Nanobody designs against a bacterial HicB antitoxin

Target, a type II toxin-antitoxin system HicB family antitoxin: MSMSLKENIQAIIHRGEQQGYVAECLDINVVTQGETLDDVVYNLQEAVALHLEDENLTEFGLIDHPSILIKFELKFDSVPFLK

Starting nanobody, numbered sequentially along the chain: QVQLVESGGGLVQAGDSLRLSCAASGRTSSIDTVAWFRQAPGKEREFVAAITSKGGRTYYADSVRGRFTISKDNAKNTVNLRMNSLKSEDTAIYYCAATDIFIFGGYDLGGYYDYWGQGTQVTVSS

Predicted structure:
């Protein structure tokens, strides 16, 4: 009995250590960055497409044209304006 | 484990060319991205260029685009950096770095590289 195929690839976008944004995939081993949110989203799409090029997506448990489900992480635990 | 050894550094004049090589040994089949970084005296390490194993995609820092070319030689299991039109500001220790992560862009992502060489000195006199 087979499980249903996943419809999306999950990714997290967070602030870079010094500037910009970093995108990390949770389901595939891909990392990219961009100076703006628009840049990093564009770069993430290209990076995933390149990484999966010529792959059999069914063997990864994915449908033929999966979407990318993006979670944006914003850190507020040490924000200076609270002091 | 993966071991990286850089070679090809030296003293040259502004306008000259140099070719750096990064030889990889060990469990190299898992490596997806190889990059060159450099560090000048008193400055932070900066990204220079990267190449992915899949797709052979290359990425360059703006300061070297059009002058430097990164490439891989599968027969020798090396990644090379051809540096043309060298300038005094290219003076630095050049480091080869590698990771099993497919890194697209390669800019300020040095923390994602697991393996680093010892570096090779490039000095460009004016």
């Amino acid at each position: 009995m087979s499980m249903s195929l996943k419809e999306n690839i999950q990714a997290i976008i967070h602030r870079g250590e010094q500037q910009g944004y970093v995108a990390e995939c949770l389901d595939i081993n891909v990392v990219t960055q961009g100076e703006t949110l628009d840049d990093v989203v564009y770069n993430l799409q290209e990076a995933v497409a390149l990484h999966l090029e010529d792959e059999n997506l069914t063997e990864f448990g994915l449908i033929d044209h999966p979407s990318i489900l993006i979670k944006f992480e914003l850190k507020f635990d040490s924000v200076p304006f609270l002091k | 484990q993966v071991q990286l050894v850089e070679s090809g550094g030296g003293l040259v004049q502004a306008g000259d060319s140099l070719r750096l090589s990064c030889a990889a040994s060990g469990r190299t089949s898992s490596i997806d991205t190889v990059a060159w970084f450099r560090q000048a005296p008193g400055k932070e390490r900066e990204f220079v260029a990267a190449i992915t194993s899949k797709g052979g995609r290359t990425y360059y820092a703006d300061s070297v685009r059009g002058r430097f070319t990164i490439s891989k030689d599968n027969a020798k299991n090396t990644v090379n950096l051809r540096m043309n039109s060298l300038k005094s500001e290219d003076t630095a220790i050049y480091y080869c770095a590698a990771t099993d992560i497919f890194i697209f862009g390669g800019y300020d992502l040095g923390g994602y590289y697991d393996y680093w060489g010892q570096g090779t000195q490039v000095t460009v006199s004016s």

All structures and binding outcomes here were predicted by computation, not measured.

1. With p.Lys54Arg and p.Ile101Asn, the nanobody was predicted to bind far worse than its parent, the starting design. No reliable pose emerged. In the parent, CDR2's Lys54 formed a salt bridge with target Glu55 and hydrogen-bonded to the His51 and Glu53 backbone, while CDR3's Ile101 packed against target Asn29, Val30 and Val31. Arginine's different geometry or asparagine's polarity could have been responsible.

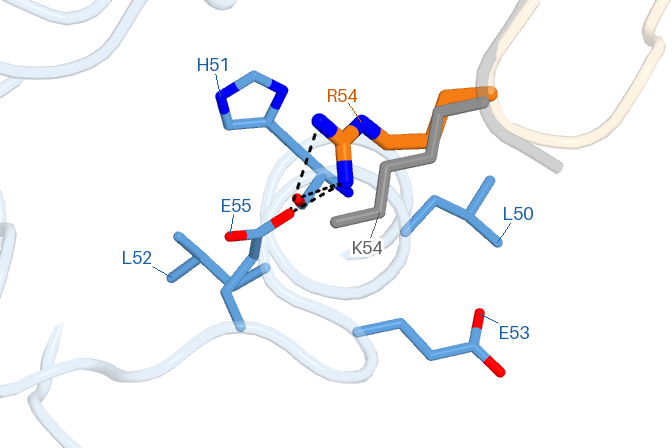
The p.Lys54Arg replacement near target His51, Glu53 and Glu55, with the old side chain gray, the new one orange and target residues blue. Each close-up shows one of several predicted models, with close polar atoms joined by dashes; only those that persist from model to model count as bonds in the text.

2. The CDR3 replacements p.Asp100Leu and p.Phe104Leu were predicted to improve binding, and this design became the parent. Both positions kept their backbone hydrogen bonds, 100 to target Asn29 and 104 to Val31 and Thr32, although Leu104 covered less of the target helix. Further along the loop, new hydrogen bonds reached target Gln33 and Gln18, so better loop seating may explain the gain.

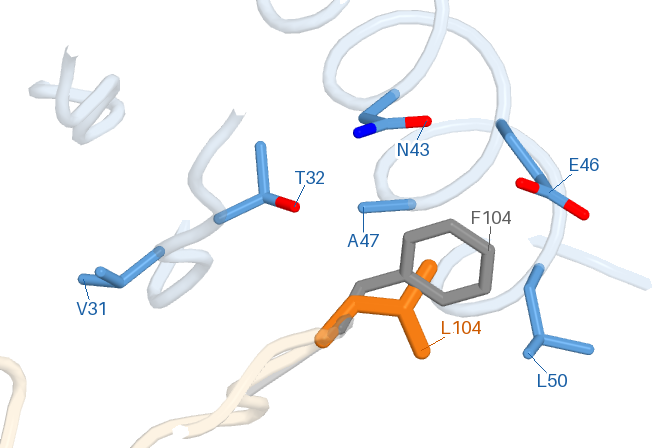
The p.Phe104Leu replacement beside target Val31, Glu46 and Ala47.

3. Combining p.Lys54Gly, p.Ile103Leu and p.Asp108Gly gave far worse predicted binding. Docking became uncertain. The glycines removed the side chains that had engaged target Glu55 and Gln18, and may have loosened both loops. Binder Ile103 had only grazed target Val31.

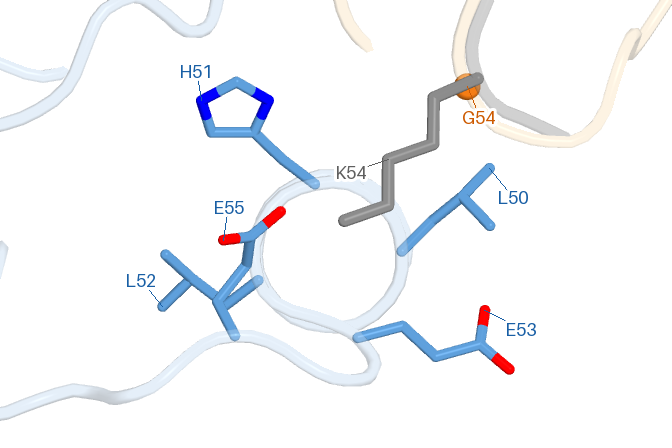
The p.Lys54Gly replacement, overlaid on the parent's pose, near target His51 and Glu55.

4. The design carrying p.Lys54Met and p.Gly106Ser was predicted to bind far worse. It had no dependable pose. Methionine resembles lysine in length but cannot form the salt bridge to target Glu55. Serine may also have strained CDR3 where Gly106's backbone bonded to target Gln33.

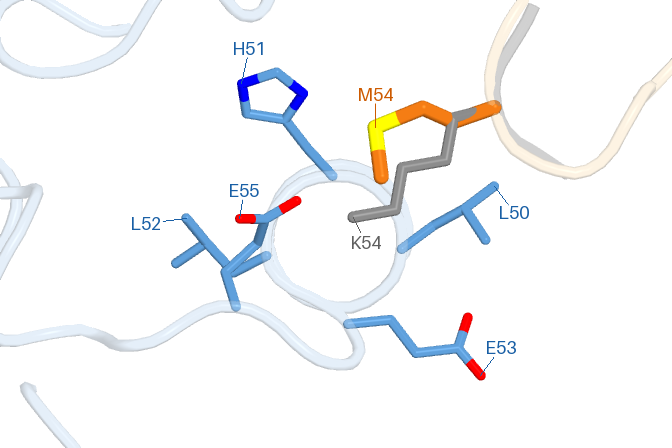
The p.Lys54Met replacement, overlaid on the parent's pose, near target Glu53 and Glu55.

5. After p.Phe102Leu and p.Tyr112Phe, the nanobody was predicted to bind better, and both were carried forward. Leu102 kept the backbone pairing with target Asn29 and Val31 and the packing on Leu50 and His51, but lost Ala47. Phe112 gave up the hydrogen bond to target Glu24 while still lying against Val22, Glu24 and Val31. Binder Lys54 and Leu100 picked up packing, but the contacts did not clearly explain the improvement.

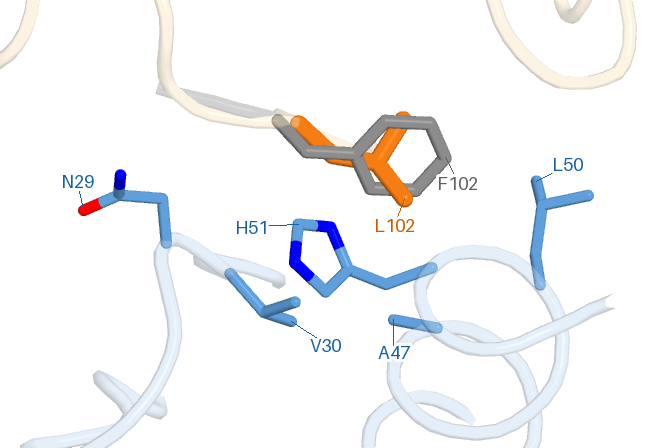
The p.Phe102Leu replacement among target Asn29, Leu50 and His51.

6. Together, p.Leu100Asn, p.Asp108Asn and p.Phe112Tyr were predicted to bind worse than the parent. Asn100 traded packing on target Asn29 for hydrogen bonding, and Tyr112 regained the bond to Glu24. Asn108 removed a like-charge approach to target Glu17 but nearly let go of Gln18. That loss, along with binder Lys54's reduced hold on the helix end, may have outweighed the new bonds.

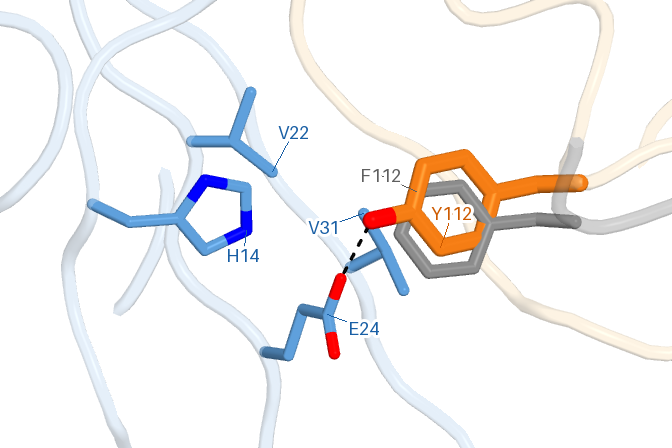
The p.Phe112Tyr replacement beside target Val22, Glu24 and Val31.

7. Predicted binding was far worse with p.Leu104Phe and p.Asp108Leu. The complex could not be modelled with confidence. Phenylalanine had fitted against target Ala47 and Leu50 in the starting design, so suspicion fell more on Leu108, whose side chain could not replace aspartate's hydrogen bond to the target's Gln18 backbone.

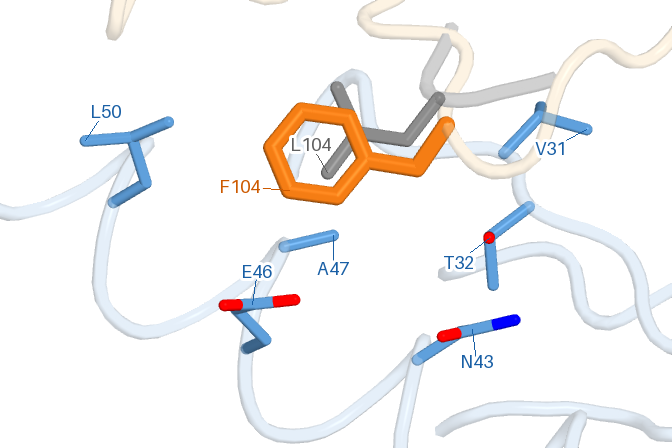
The p.Leu104Phe replacement near target Glu46, Ala47 and Leu50.

8. The pair p.Asp108Pro and p.Phe112Gln was predicted to bind far worse. No convincing pose was found. Proline removed the side chain that bonded to target Gln18 and constrained the loop, while glutamine put a polar group where a ring had covered target Val22 and Val31. Either could have unseated CDR3.

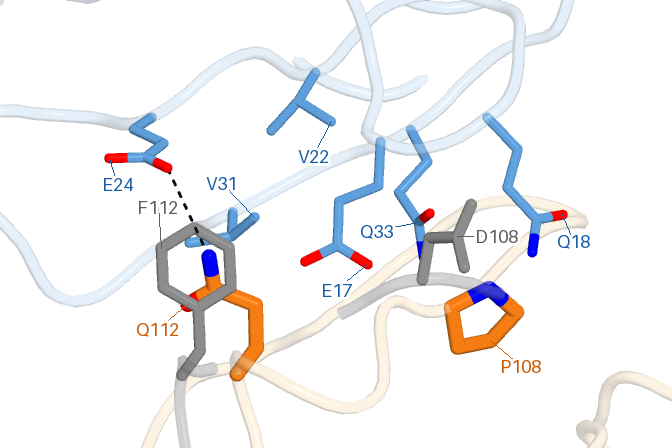
The p.Phe112Gln and p.Asp108Pro replacements near target Gln18, Val22 and Val31.

9. With p.Gly55Arg and p.Leu102Asn, the design was predicted to bind far worse. Its placement was unresolved. Binder Gly55 had just brushed target Leu50, and arginine may have crowded that spot. Asparagine offered less nonpolar surface than Leu102 had presented to target Leu50 and His51.

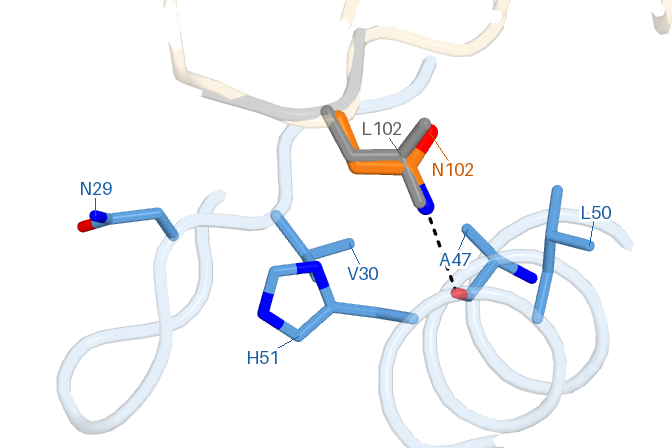
The p.Leu102Asn replacement near target Asn29, Leu50 and His51.

10. The conservative replacements p.Ile103Leu and p.Phe112Tyr gave far worse predicted binding. Locally, Leu103 packed more fully on target Val31, and Tyr112 bonded to Glu24 while leaving Val22. In CDR2, however, Arg57 lost its salt bridge to target Glu46, and Lys54 lost contacts with Leu50 and the Glu53 backbone. A change in CDR3 may thus have cost contacts in another loop.

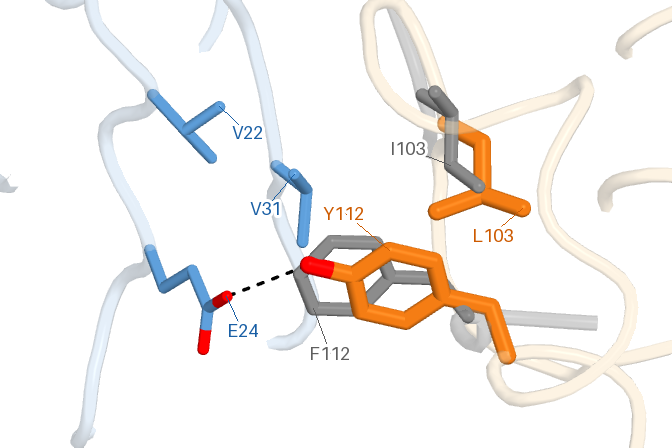
The p.Phe112Tyr and p.Ile103Leu replacements beside target Val22, Glu24 and Val31.

11. The design with p.Leu102Glu, p.Leu104Arg and p.Tyr107Leu was predicted to bind worse. Backbone bonds to the target strand survived. Glu102 exchanged its helix packing for a hydrogen bond to target His51, and Leu107 packed on Gln18 instead of Gln19 and Gln33. Arg104 formed a salt bridge with target Glu46 as binder Arg57 lost its own, suggesting that the bridge had merely moved while target Leu50 lost its cover.

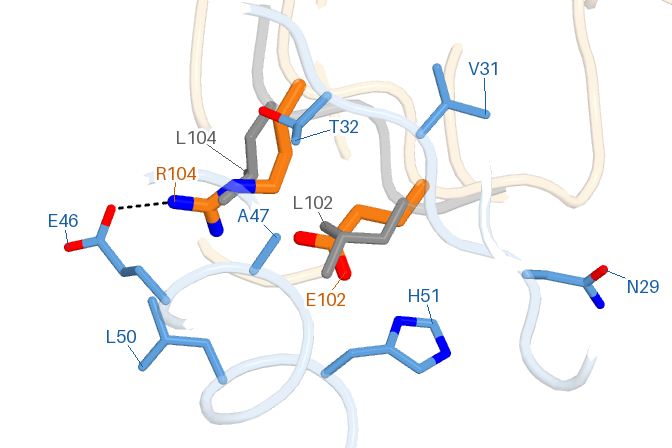
The p.Leu104Arg and p.Leu102Glu replacements near target Glu46, Leu50 and His51.

12. Introducing p.Lys54Arg, p.Gly105Ser and p.Phe112Gln left the nanobody predicted to bind far worse. No pose was trustworthy. Arginine kept the charge facing target Glu55 but perhaps not lysine's fit at the helix end. Serine added bulk near target Gln33, and glutamine removed the ring from Val22 and Val31. The effects could not be separated.

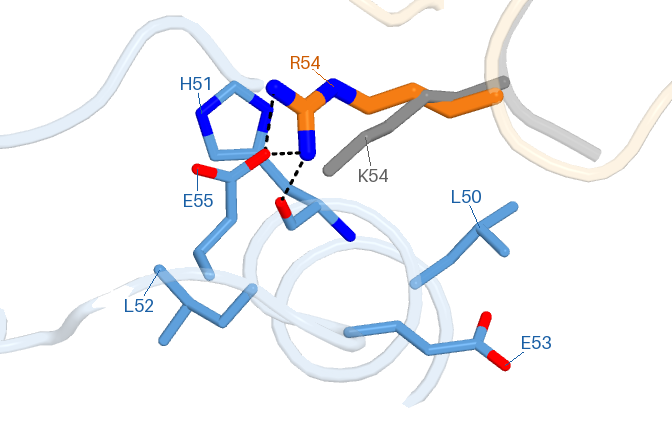
The p.Lys54Arg replacement near target Leu50, His51 and Glu55.

13. Far worse binding was predicted for p.Arg57Lys with p.Leu102Lys. The model did not settle on an arrangement. The shorter Lys57 may have reached target Glu46 less well than arginine, while Lys102 brought a charge to where leucine had packed on target Leu50 and His51.

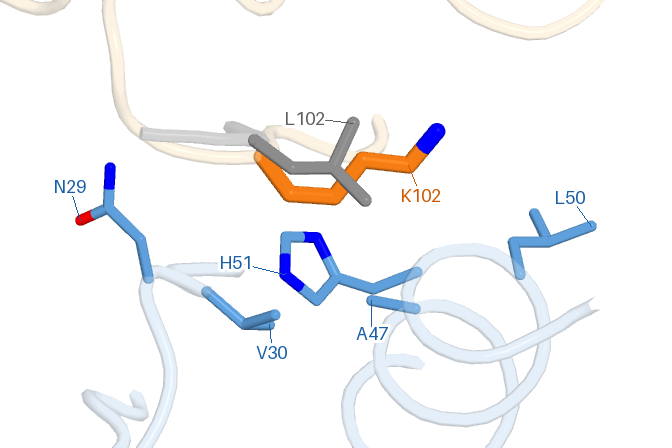
The p.Leu102Lys replacement near target Ala47, Leu50 and His51.

14. Pairing p.Leu102Lys with p.Phe112Lys was predicted to make binding far worse. The pose was again uncertain. Despite acidic target residues nearby, including Glu24, the lysines probably substituted poorly for nonpolar packing on Leu50, Val22 and Val31.

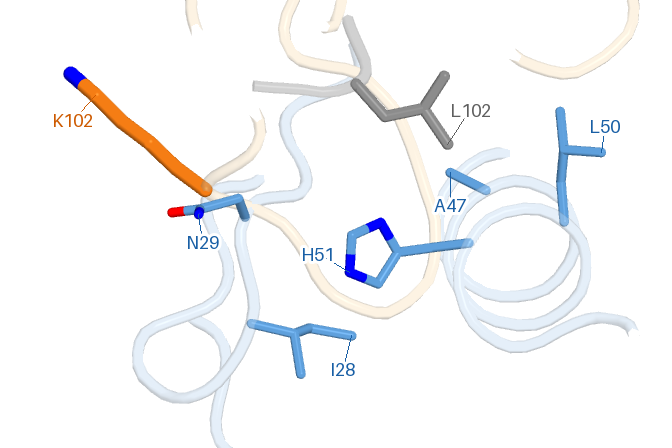
The p.Leu102Lys replacement, overlaid on the parent's pose, near target Asn29, Leu50 and His51.

15. The design bearing p.Leu102Tyr and p.Gly106Val was predicted to bind far worse. It could not be placed reliably. Position 102 had accommodated phenylalanine against the target helix, so a ring alone was an unlikely cause. Tyrosine's hydroxyl, or a branched valine where glycine's backbone had bonded to target Gln33, may have interfered.

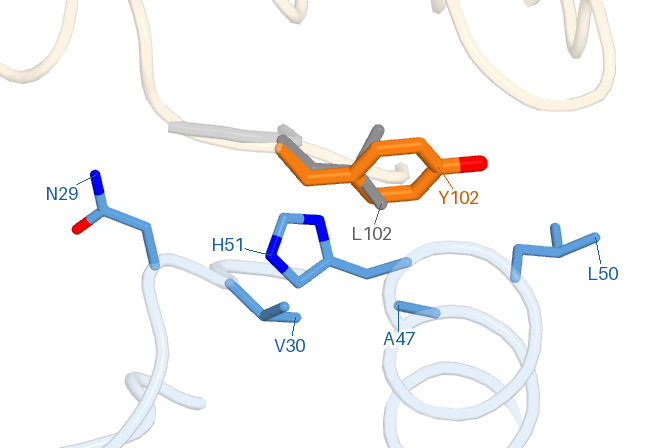
The p.Leu102Tyr replacement near target Ala47, Leu50 and His51.

16. With p.Asp32Lys, p.Leu104Phe and p.Phe112Tyr, the nanobody was predicted to bind better and became the parent. Phe104 paired its backbone with target Gln33 as well as Val31 and added packing on Thr32 and Glu46. Tyr112 bonded to target Glu24. Position 32, in CDR1, made no steady contact before or after, although a more positive charge might suit this acidic target. Both aromatic replacements had appeared in poorer designs, so their value probably depended on context.

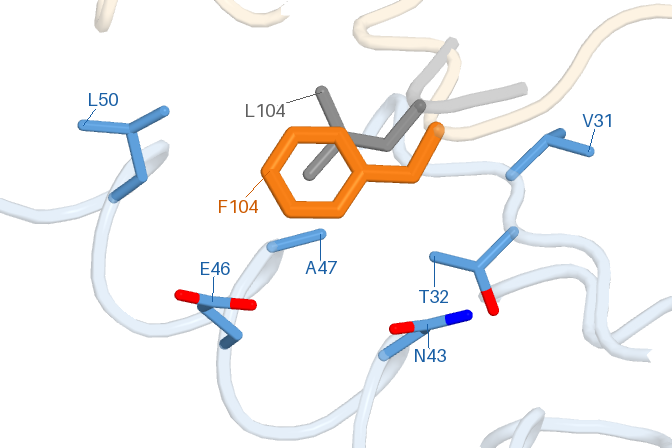
The p.Leu104Phe replacement against target Thr32, Glu46, Ala47 and Leu50.

17. The replacements p.Tyr107Phe and p.Leu109Ala gave worse predicted binding. Ala109 lost leucine's packing on target Val22 and Gln33. Phe107 shifted onto Val22 and Val31, giving up its Gln19 contact and backbone bond to Gln33. The ring seemed to compensate only partly for the missing leucine.

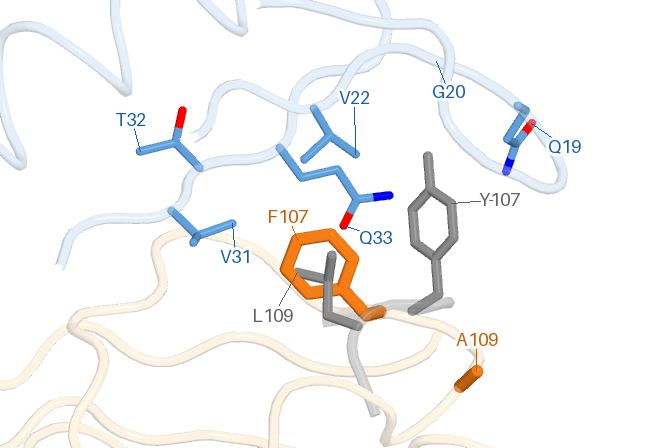
The p.Tyr107Phe and p.Leu109Ala replacements near target Gln19, Val22 and Gln33.

Design 16 was the best overall, with a confidently modelled interface and far better predicted binding than the start. Positions 104 and 112 had returned to their original residues, leaving p.Asp32Lys, p.Asp100Leu and p.Phe102Leu as the net replacements.

Final sequence: QVQLVESGGGLVQAGDSLRLSCAASGRTSSIKTVAWFRQAPGKEREFVAAITSKGGRTYYADSVRGRFTISKDNAKNTVNLRMNSLKSEDTAIYYCAATLILIFGGYDLGGYYDYWGQGTQVTVSS

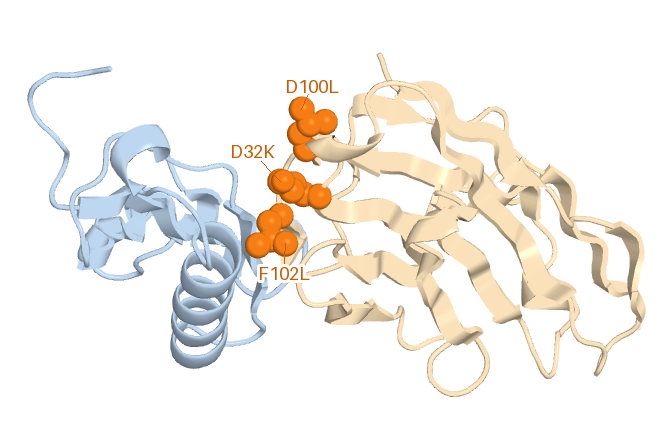
The final complex, with the target pale blue, the binder pale orange and side chains that differ from the start as orange spheres.

The predictions favored a CDR3 whose backbone paired with target Asn29, Val31 and Gln33, flanked by nonpolar side chains. Binder Ile101 lay along that strand, Leu102 and Phe104 covered the helix at Ala47 and Leu50, and Tyr107 and Leu109 packed around Gln33 and Val22. Position 112 suited an aromatic ring over target Val31 and Glu24. In CDR2, the favored residues were Lys54, for the helix end and target Glu55, and Arg57, for Glu46.

Predicted binding fell in every design that replaced binder Lys54, Asp108 or the glycines at 55, 105 and 106, put a polar or charged residue at 102, or removed the ring at 112. Asp108 appeared worth keeping despite its closeness to target Glu17. Because every design combined replacements, these preferences remain inferences rather than isolated effects.